# Substitutions in a minibinder against a Planctomycetota MarR-type protein

The target was an HTH marR-type domain-containing protein from Planctomycetota, possibly a single domain of it.

Target sequence: MATGISHRVEDLAHELFQVVTQICLSTLRGRRRAGDLKEIEFLTLSLLQANGTLIVGDIQRVLGVLPAQMSRVIRSLENRDRPLIQCRINSRDKRKIDVDLTANGEKALLDYQDKRVGRIVEQLSHLSDDDQEDLIRSLNKLHSLLDVR

Starting binder: HRRDKARTKQAINRMFYIAYKSGAPDSVLKDIVQVKKTANRVFKKIEAGEAGDLGEEVRILRRLLRKLRRGDKSGALAESLDILEDYVDRLQ

Computed backbone of the complex, before any changes:
Amino acid sequence: MATGISHRVEDLAHELFQVVTQICLSTLRGRRRAGDLKEIEFLTLSLLQANGTLIVGDIQRVLGVLPAQMSRVIRSLENRDRPLIQCRINSRDKRKIDVDLTANGEKALLDYQDKRVGRIVEQLSHLSDDDQEDLIRSLNKLHSLLDVR
Amino acid sequence: HRRDKARTKQAINRMFYIAYKSGAPDSVLKDIVQVKKTANRVFKKIEAGEAGDLGEEVRILRRLLRKLRRGDKSGALAESLDILEDYVDRLQ
């Protein structure tokens, strides 16, 4: 008897989650140097890169952290010789603070990513040109799917 | 709009990456960030139903993209600039 739920789609979702998990695990090497972005700082910058200007409260809600921790992260990113974010009082609600990524924040984000993706680059270099093109097409489809959300 | 937004954001991020890795001066990197900020304002206005009020943003984007292209002697940013100029042209 056919069900109202596609087992093929469920299997695909499980496989995708498993692949994403393995990718995340493969990127854990090479951390814990002085001056490197902390994971929470990286996630904060990544949200800003993906979404543009965000208010502090929205960042906190997405990250699921306590207000004191969020305040320390924001201060850490802003209180530098070359700040990674810029904060401004929101023009429509003076209780809210808008956060933007600076050019130095973009640089720091890219440097963090580059340190983590080296193993993935090595693995991908073993694919044929045709297989790499197939992967690119699949990733473009995923980008389109996620943007629809 | 959503496809254009995604493609435009990707082009801006790629342009910053290429410029940064090729050693572009801070002024170029800051100009690219300004492109991103202005494009985000365009996206927000369109999403708020204010697409008829983009004149300022279009002028800023055209000026910045022209400046970036003039400074791109190697042509490394050409593909990204083409995508962005095409998007700006379609806003009118």

All structures and effects on binding described here were predicted by computer, not measured.

## Y to R at position 17

Y17, in the binder's first helix, packed against target L110. When arginine was introduced, predicted binding held steady, and the starting design remained the incumbent, the best design so far. R17 also lay against L110, suggesting that its aliphatic stem could stand in for the ring.

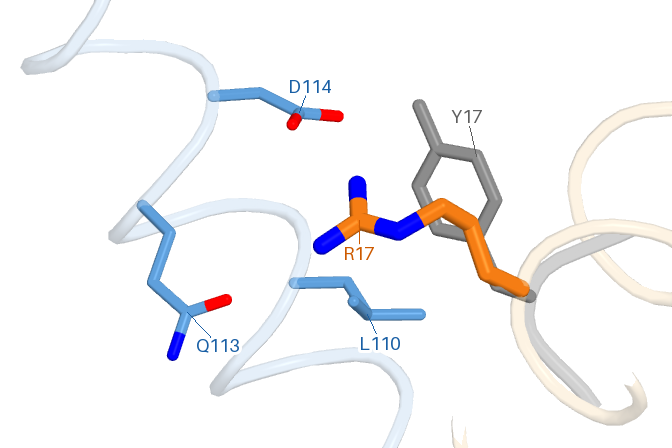
Y to R at position 17 near target L110, Q113 and D114, with the old side chain gray, the new one orange and target residues blue. Each close-up shows one of several predicted models, with close polar atoms joined by dashes; the text follows the consensus of the predictions, so the two can differ.

## N to H at position 40

N40, in the binder's second helix, only grazed target G52. The histidine mutant was likely a better binder and became the incumbent. H40 packed against target N51 and G52, while binder K37 gained a salt bridge to target D100 and binder K44 a hydrogen bond to the target's N51 backbone. The flat ring probably covered this edge of a loop more fully.

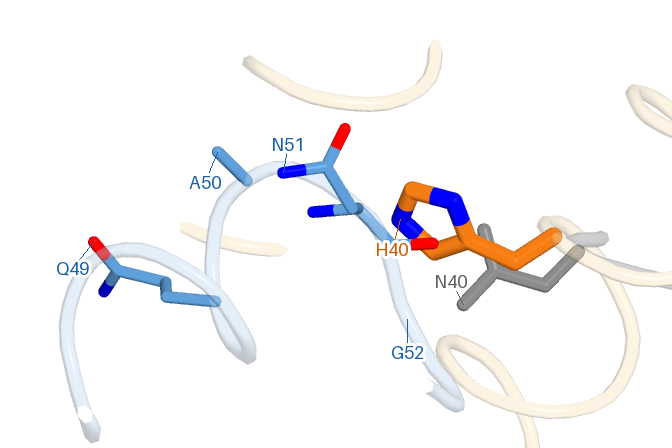
N to H at position 40, with target Q49, A50, N51 and G52.

## K to N at position 37

Binder K37, in the second helix, formed a salt bridge with target D100 but sat near the like-charged target R88. The computed outcome of asparagine was no real change in binding, so lysine stayed. N37 scarcely reached D100. Losing an attraction and a repulsion together may have evened out.

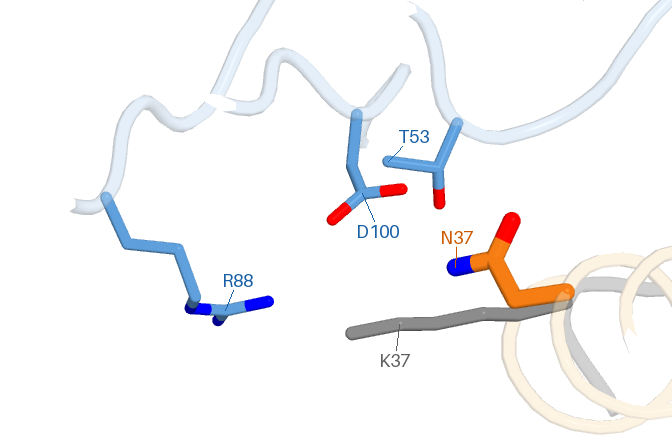
K to N at position 37, with target T53, R88 and D100.

## Y to T at position 20

Y20, in the binder's first helix, packed against target K107 and D111 and hydrogen-bonded to D111. With threonine, predicted binding moved downward, and the mutant was dropped. T20 lay against target L110 instead, and binder L29 settled against target K107. Threonine has a hydroxyl too, but was presumably too short to bring it to D111.

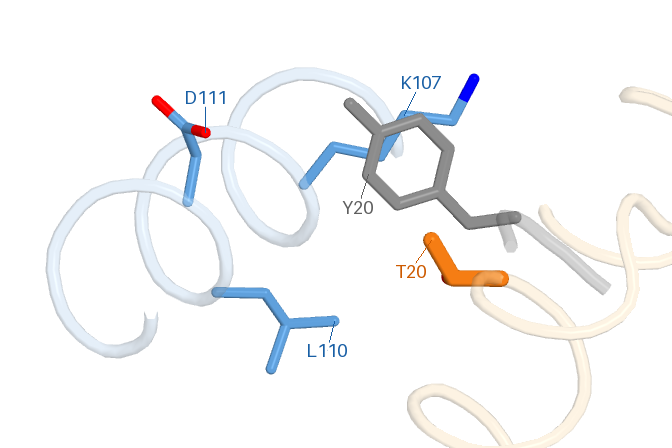
Y to T at position 20, with target K107, L110 and D111.

## H to V at position 40

Binder H40 rested on target N51 and G52. Introducing valine gave much looser predicted binding, so histidine stayed. V40 only brushed G52. A short, branched, nonpolar side chain apparently could not cover this polar surface as the ring had.

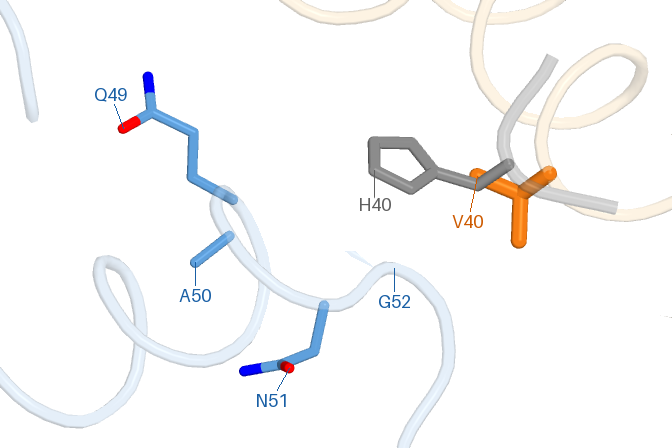
H to V at position 40, with target Q49, A50, N51 and G52.

## Y to M at position 20

Binder Y20 lay along target K107 and D111, hydrogen-bonding to the latter. The methionine mutant was likely a poorer binder than the incumbent and was set aside. M20 packed against target K107 and L110 but, like threonine, lost D111. Together these mutants suggested that the site needed both reach and a hydrogen-bond donor.

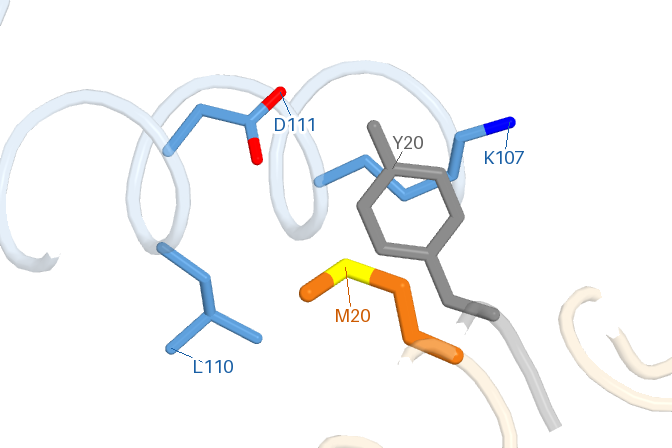
Y to M at position 20, with target K107, L110 and D111.

## L to S at position 29

In the incumbent, L29 of the binder's second helix only lightly touched target A103 and K107. The outcome of serine was a large predicted loss of binding, and leucine was kept. S29 just grazed A103, and binder F16 lost its packing against target A103, K107 and L110. Leucine probably buttressed the phenylalanine, so its own light contacts understated its role.

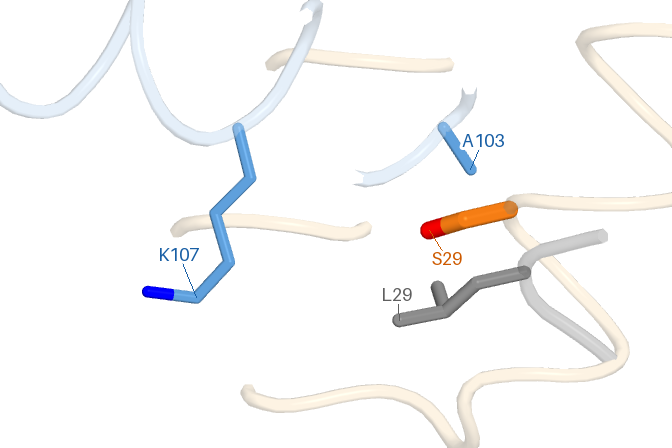
L to S at position 29, with target A103 and K107.

## K to R at position 36

K36, in the binder's second helix, packed against target Q49, hydrogen-bonded to its backbone and formed a salt bridge with target E106. Arginine moved predicted binding upward, and this mutant, which also carried H40, became the incumbent.

R36 kept the packing and salt bridge but not the hydrogen bond. Binder N13 gained packing against Q49, while binder K44 lost its bond to the target's N51 backbone. The broad guanidinium group may have paired better with E106, though the contacts alone did not explain the gain.

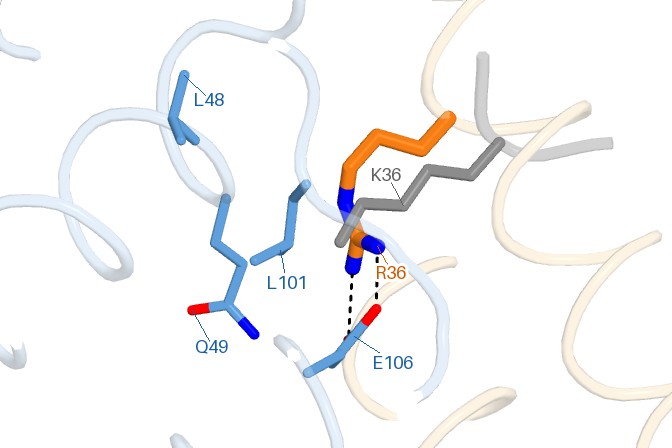
K to R at position 36, with target L48, Q49, L101 and E106.

## F to H at position 16

F16, in the binder's first helix, packed against A103, E106, K107 and L110 of a target helix. When histidine was introduced, modelled binding loosened, and the incumbent stood.

H16 retained only E106 and L110, and the binder shifted. Binder Q10 and Y17 gained contact with target H143 and D114, respectively, but binder N13 lost its packing on target Q49, as did binder Y20 on target K107 and D111. A smaller, polar ring probably suited this largely aliphatic patch less well.

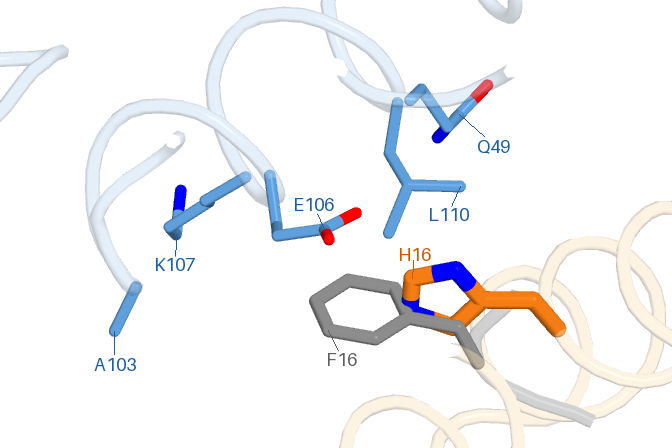
F to H at position 16, with target Q49, A103, E106, K107 and L110.

## Y to R at position 17, with H40 and R36

Binder Y17 still lay against target L110. The arginine mutant was likely on par with the incumbent and was not carried forward. R17 preserved that packing, again implying that an aromatic ring was dispensable here.

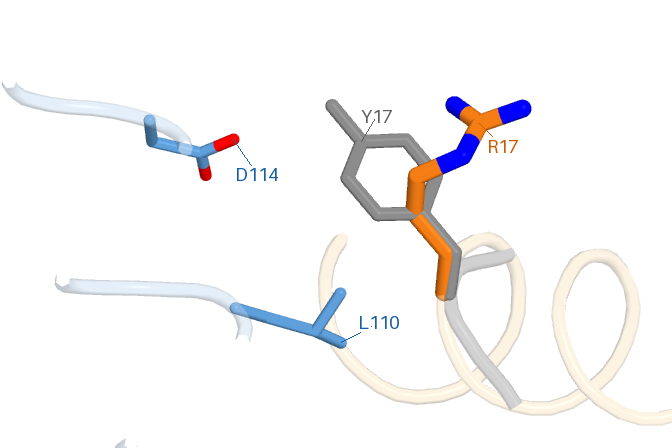
Y to R at position 17, with target L110 and D114.

## K to Q at position 44

K44, in the binder's second helix, now hydrogen-bonded to the backbone of target T53. Glutamine brought no real change in computed binding, so lysine remained. Q44 made only glancing contact with target N51 and T53. The lost bond was probably worth little, as is common where water competes.

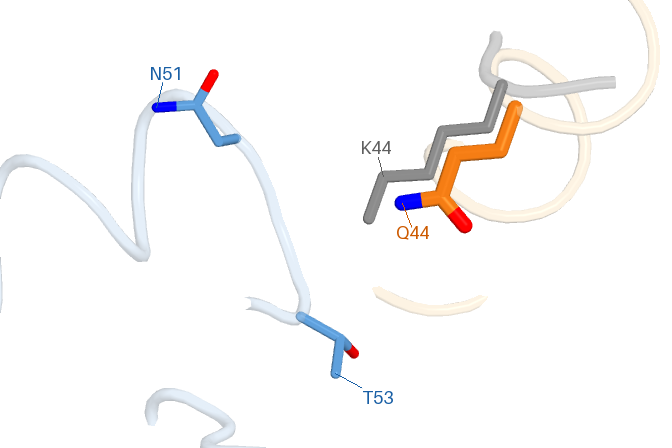
K to Q at position 44, with target N51 and T53.

## H to S at position 40

By now, binder H40 both packed against target N51 and G52 and hydrogen-bonded to the N51 backbone. Serine sent predicted binding downward and was rejected. S40 hardly touched either residue, although binder R36 and K44 gained hydrogen bonds to the target backbone at Q49 and N51, respectively. Like asparagine and valine, serine seemed too small to cover the site.

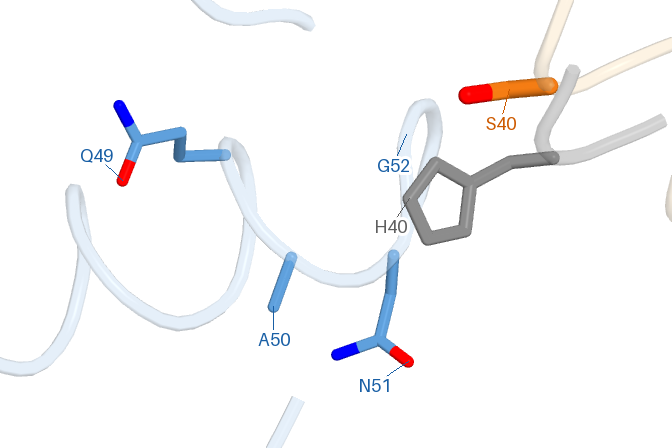
H to S at position 40, with target Q49, A50, N51 and G52.

## R to P at position 2

R2, at the start of the binder's first helix, had no lasting contact with the target. Introducing proline left predicted binding steady and the incumbent in place. P2 grazed target S144, and binder Q10 gained packing and a hydrogen bond with target H143. Proline was probably tolerated because a helix's first turn does not need the backbone NH that it lacks.

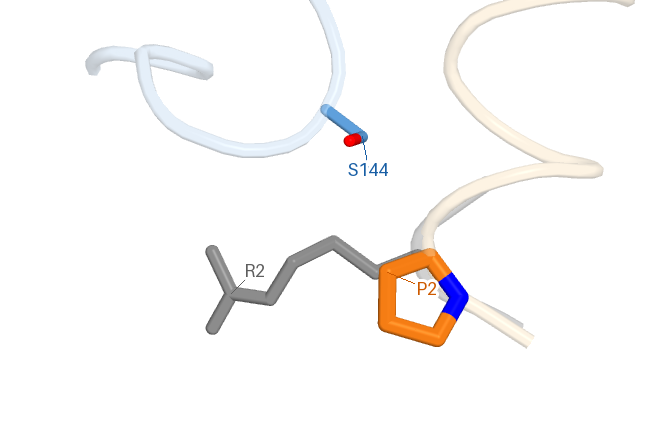
R to P at position 2, with target S144.

## A to V at position 6

A6, in the binder's first helix, made no consistent contact with the target. The valine mutant was likely level with the incumbent and was not kept. V6 packed against target H143 and S144, but this added contact was apparently too peripheral to matter.

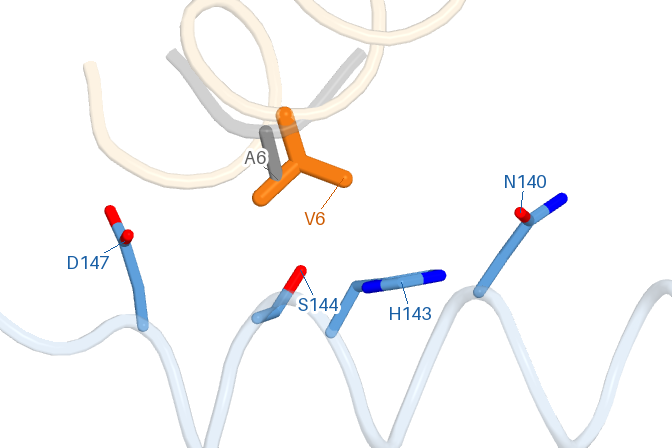
A to V at position 6, with target N140, H143, S144 and D147.

## A to S at position 6

Serine replaced the same binder alanine, which had no stable partner on the target. The predicted outcome was essentially unchanged binding, and alanine stayed. S6 brushed target H143, S144 and D147, while binder Q10 packed against H143. Neither a small polar nor a small nonpolar group seemed to gain anything here.

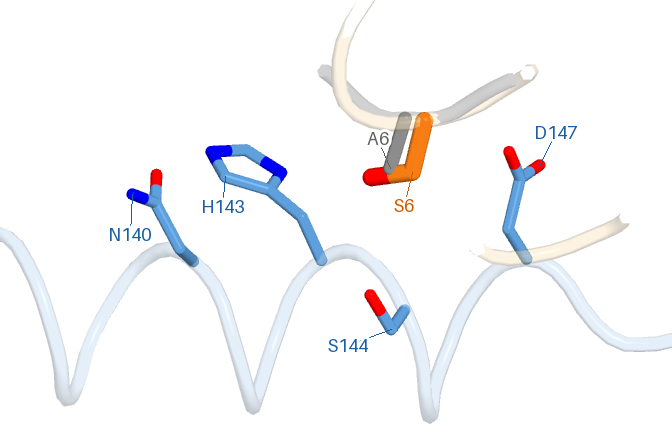
A to S at position 6, with target N140, H143, S144 and D147.

## D to W at position 26

D26, in the binder's second helix, formed a salt bridge with target K107. With tryptophan, predicted binding moved sharply downward, and the mutant was discarded.

W26 packed against target A103, N104 and K107. Binder Q10 gained packing on target H143 and binder R36 a hydrogen bond to the target's Q49 backbone, but binder Y20 lost its packing on target D111. The bulky ring probably could not repay the lost charge pair and may have disturbed the tyrosine.

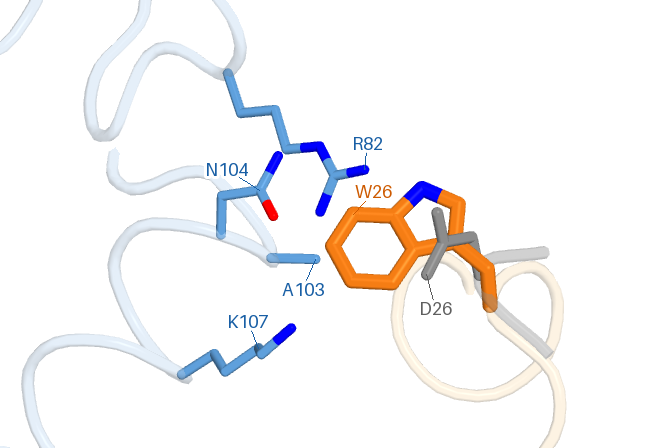
D to W at position 26, with target R82, A103, N104 and K107.

## F to M at position 16

Binder F16 spanned target A103, E106, K107 and L110. Introducing methionine gave far looser predicted binding, so phenylalanine stayed.

M16 held only L110. Binder N13, Y17 and Y20 lost packing on target Q49, L110 and K107, respectively, while binder A6 and V33 gained it on target D147 and E106. Taken with the histidine mutant, this suggested that the patch needed a ring that was both broad and nonpolar.

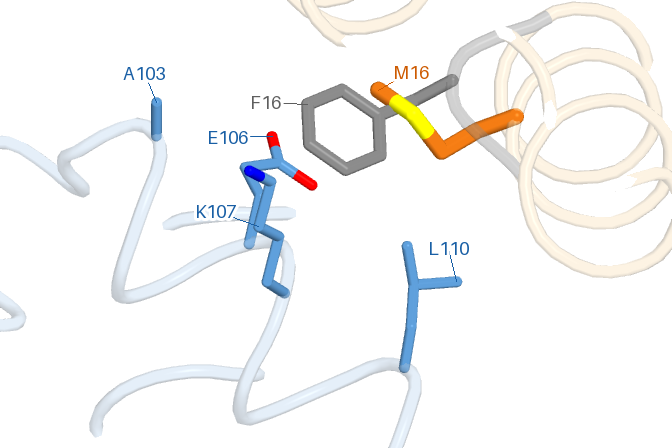
F to M at position 16, with target A103, E106, K107 and L110.

## K to R at position 44

Binder K44 hydrogen-bonded to the target backbone at T53. The arginine mutant was likely comparable to the incumbent, which was retained. R44 bonded to the backbone of both N51 and T53, and binder R36 to that of target Q49. As with glutamine, hydrogen bonding from this position appeared to count for little.

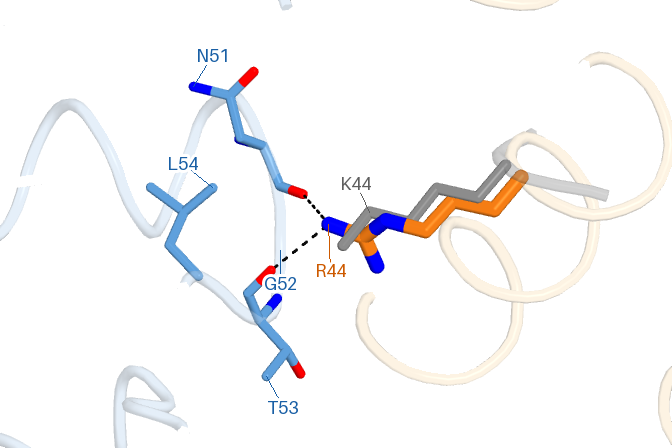
K to R at position 44, with target N51, G52, T53 and L54.

## The final design

The best design carried N to H at position 40 and K to R at position 36. It was predicted to bind far better than the starting design, and its interface was modelled with confidence.

Final binder: HRRDKARTKQAINRMFYIAYKSGAPDSVLKDIVQVRKTAHRVFKKIEAGEAGDLGEEVRILRRLLRKLRRGDKSGALAESLDILEDYVDRLQ

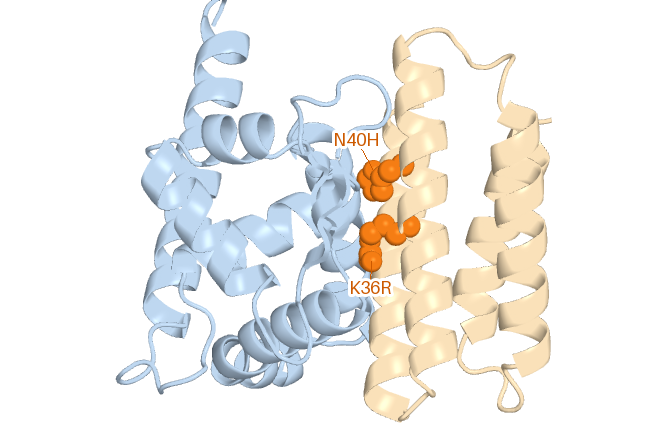
The final complex, with the target pale blue, the binder pale orange and side chains that differ from the start as orange spheres.

## What this target wants from a binder

Along the target helix bearing A103 to D111, the predictions favored a broad nonpolar ring at binder position 16, apparently supported by leucine at 29. They also favored tyrosine at 20 to reach target D111, and aspartate at 26 to pair with target K107. Arginine was preferred to lysine at binder position 36, beside target Q49 and E106, and histidine did best at 40, against target N51 and G52.

Binder positions 2, 6, 17, 37 and 44 tolerated the substitutions tried, and added contacts there brought no predicted benefit. The predictions argued against smaller side chains at 29 or 40, against giving up the phenylalanine at 16 or the tyrosine at 20, and against trading the charge at 26 for bulk.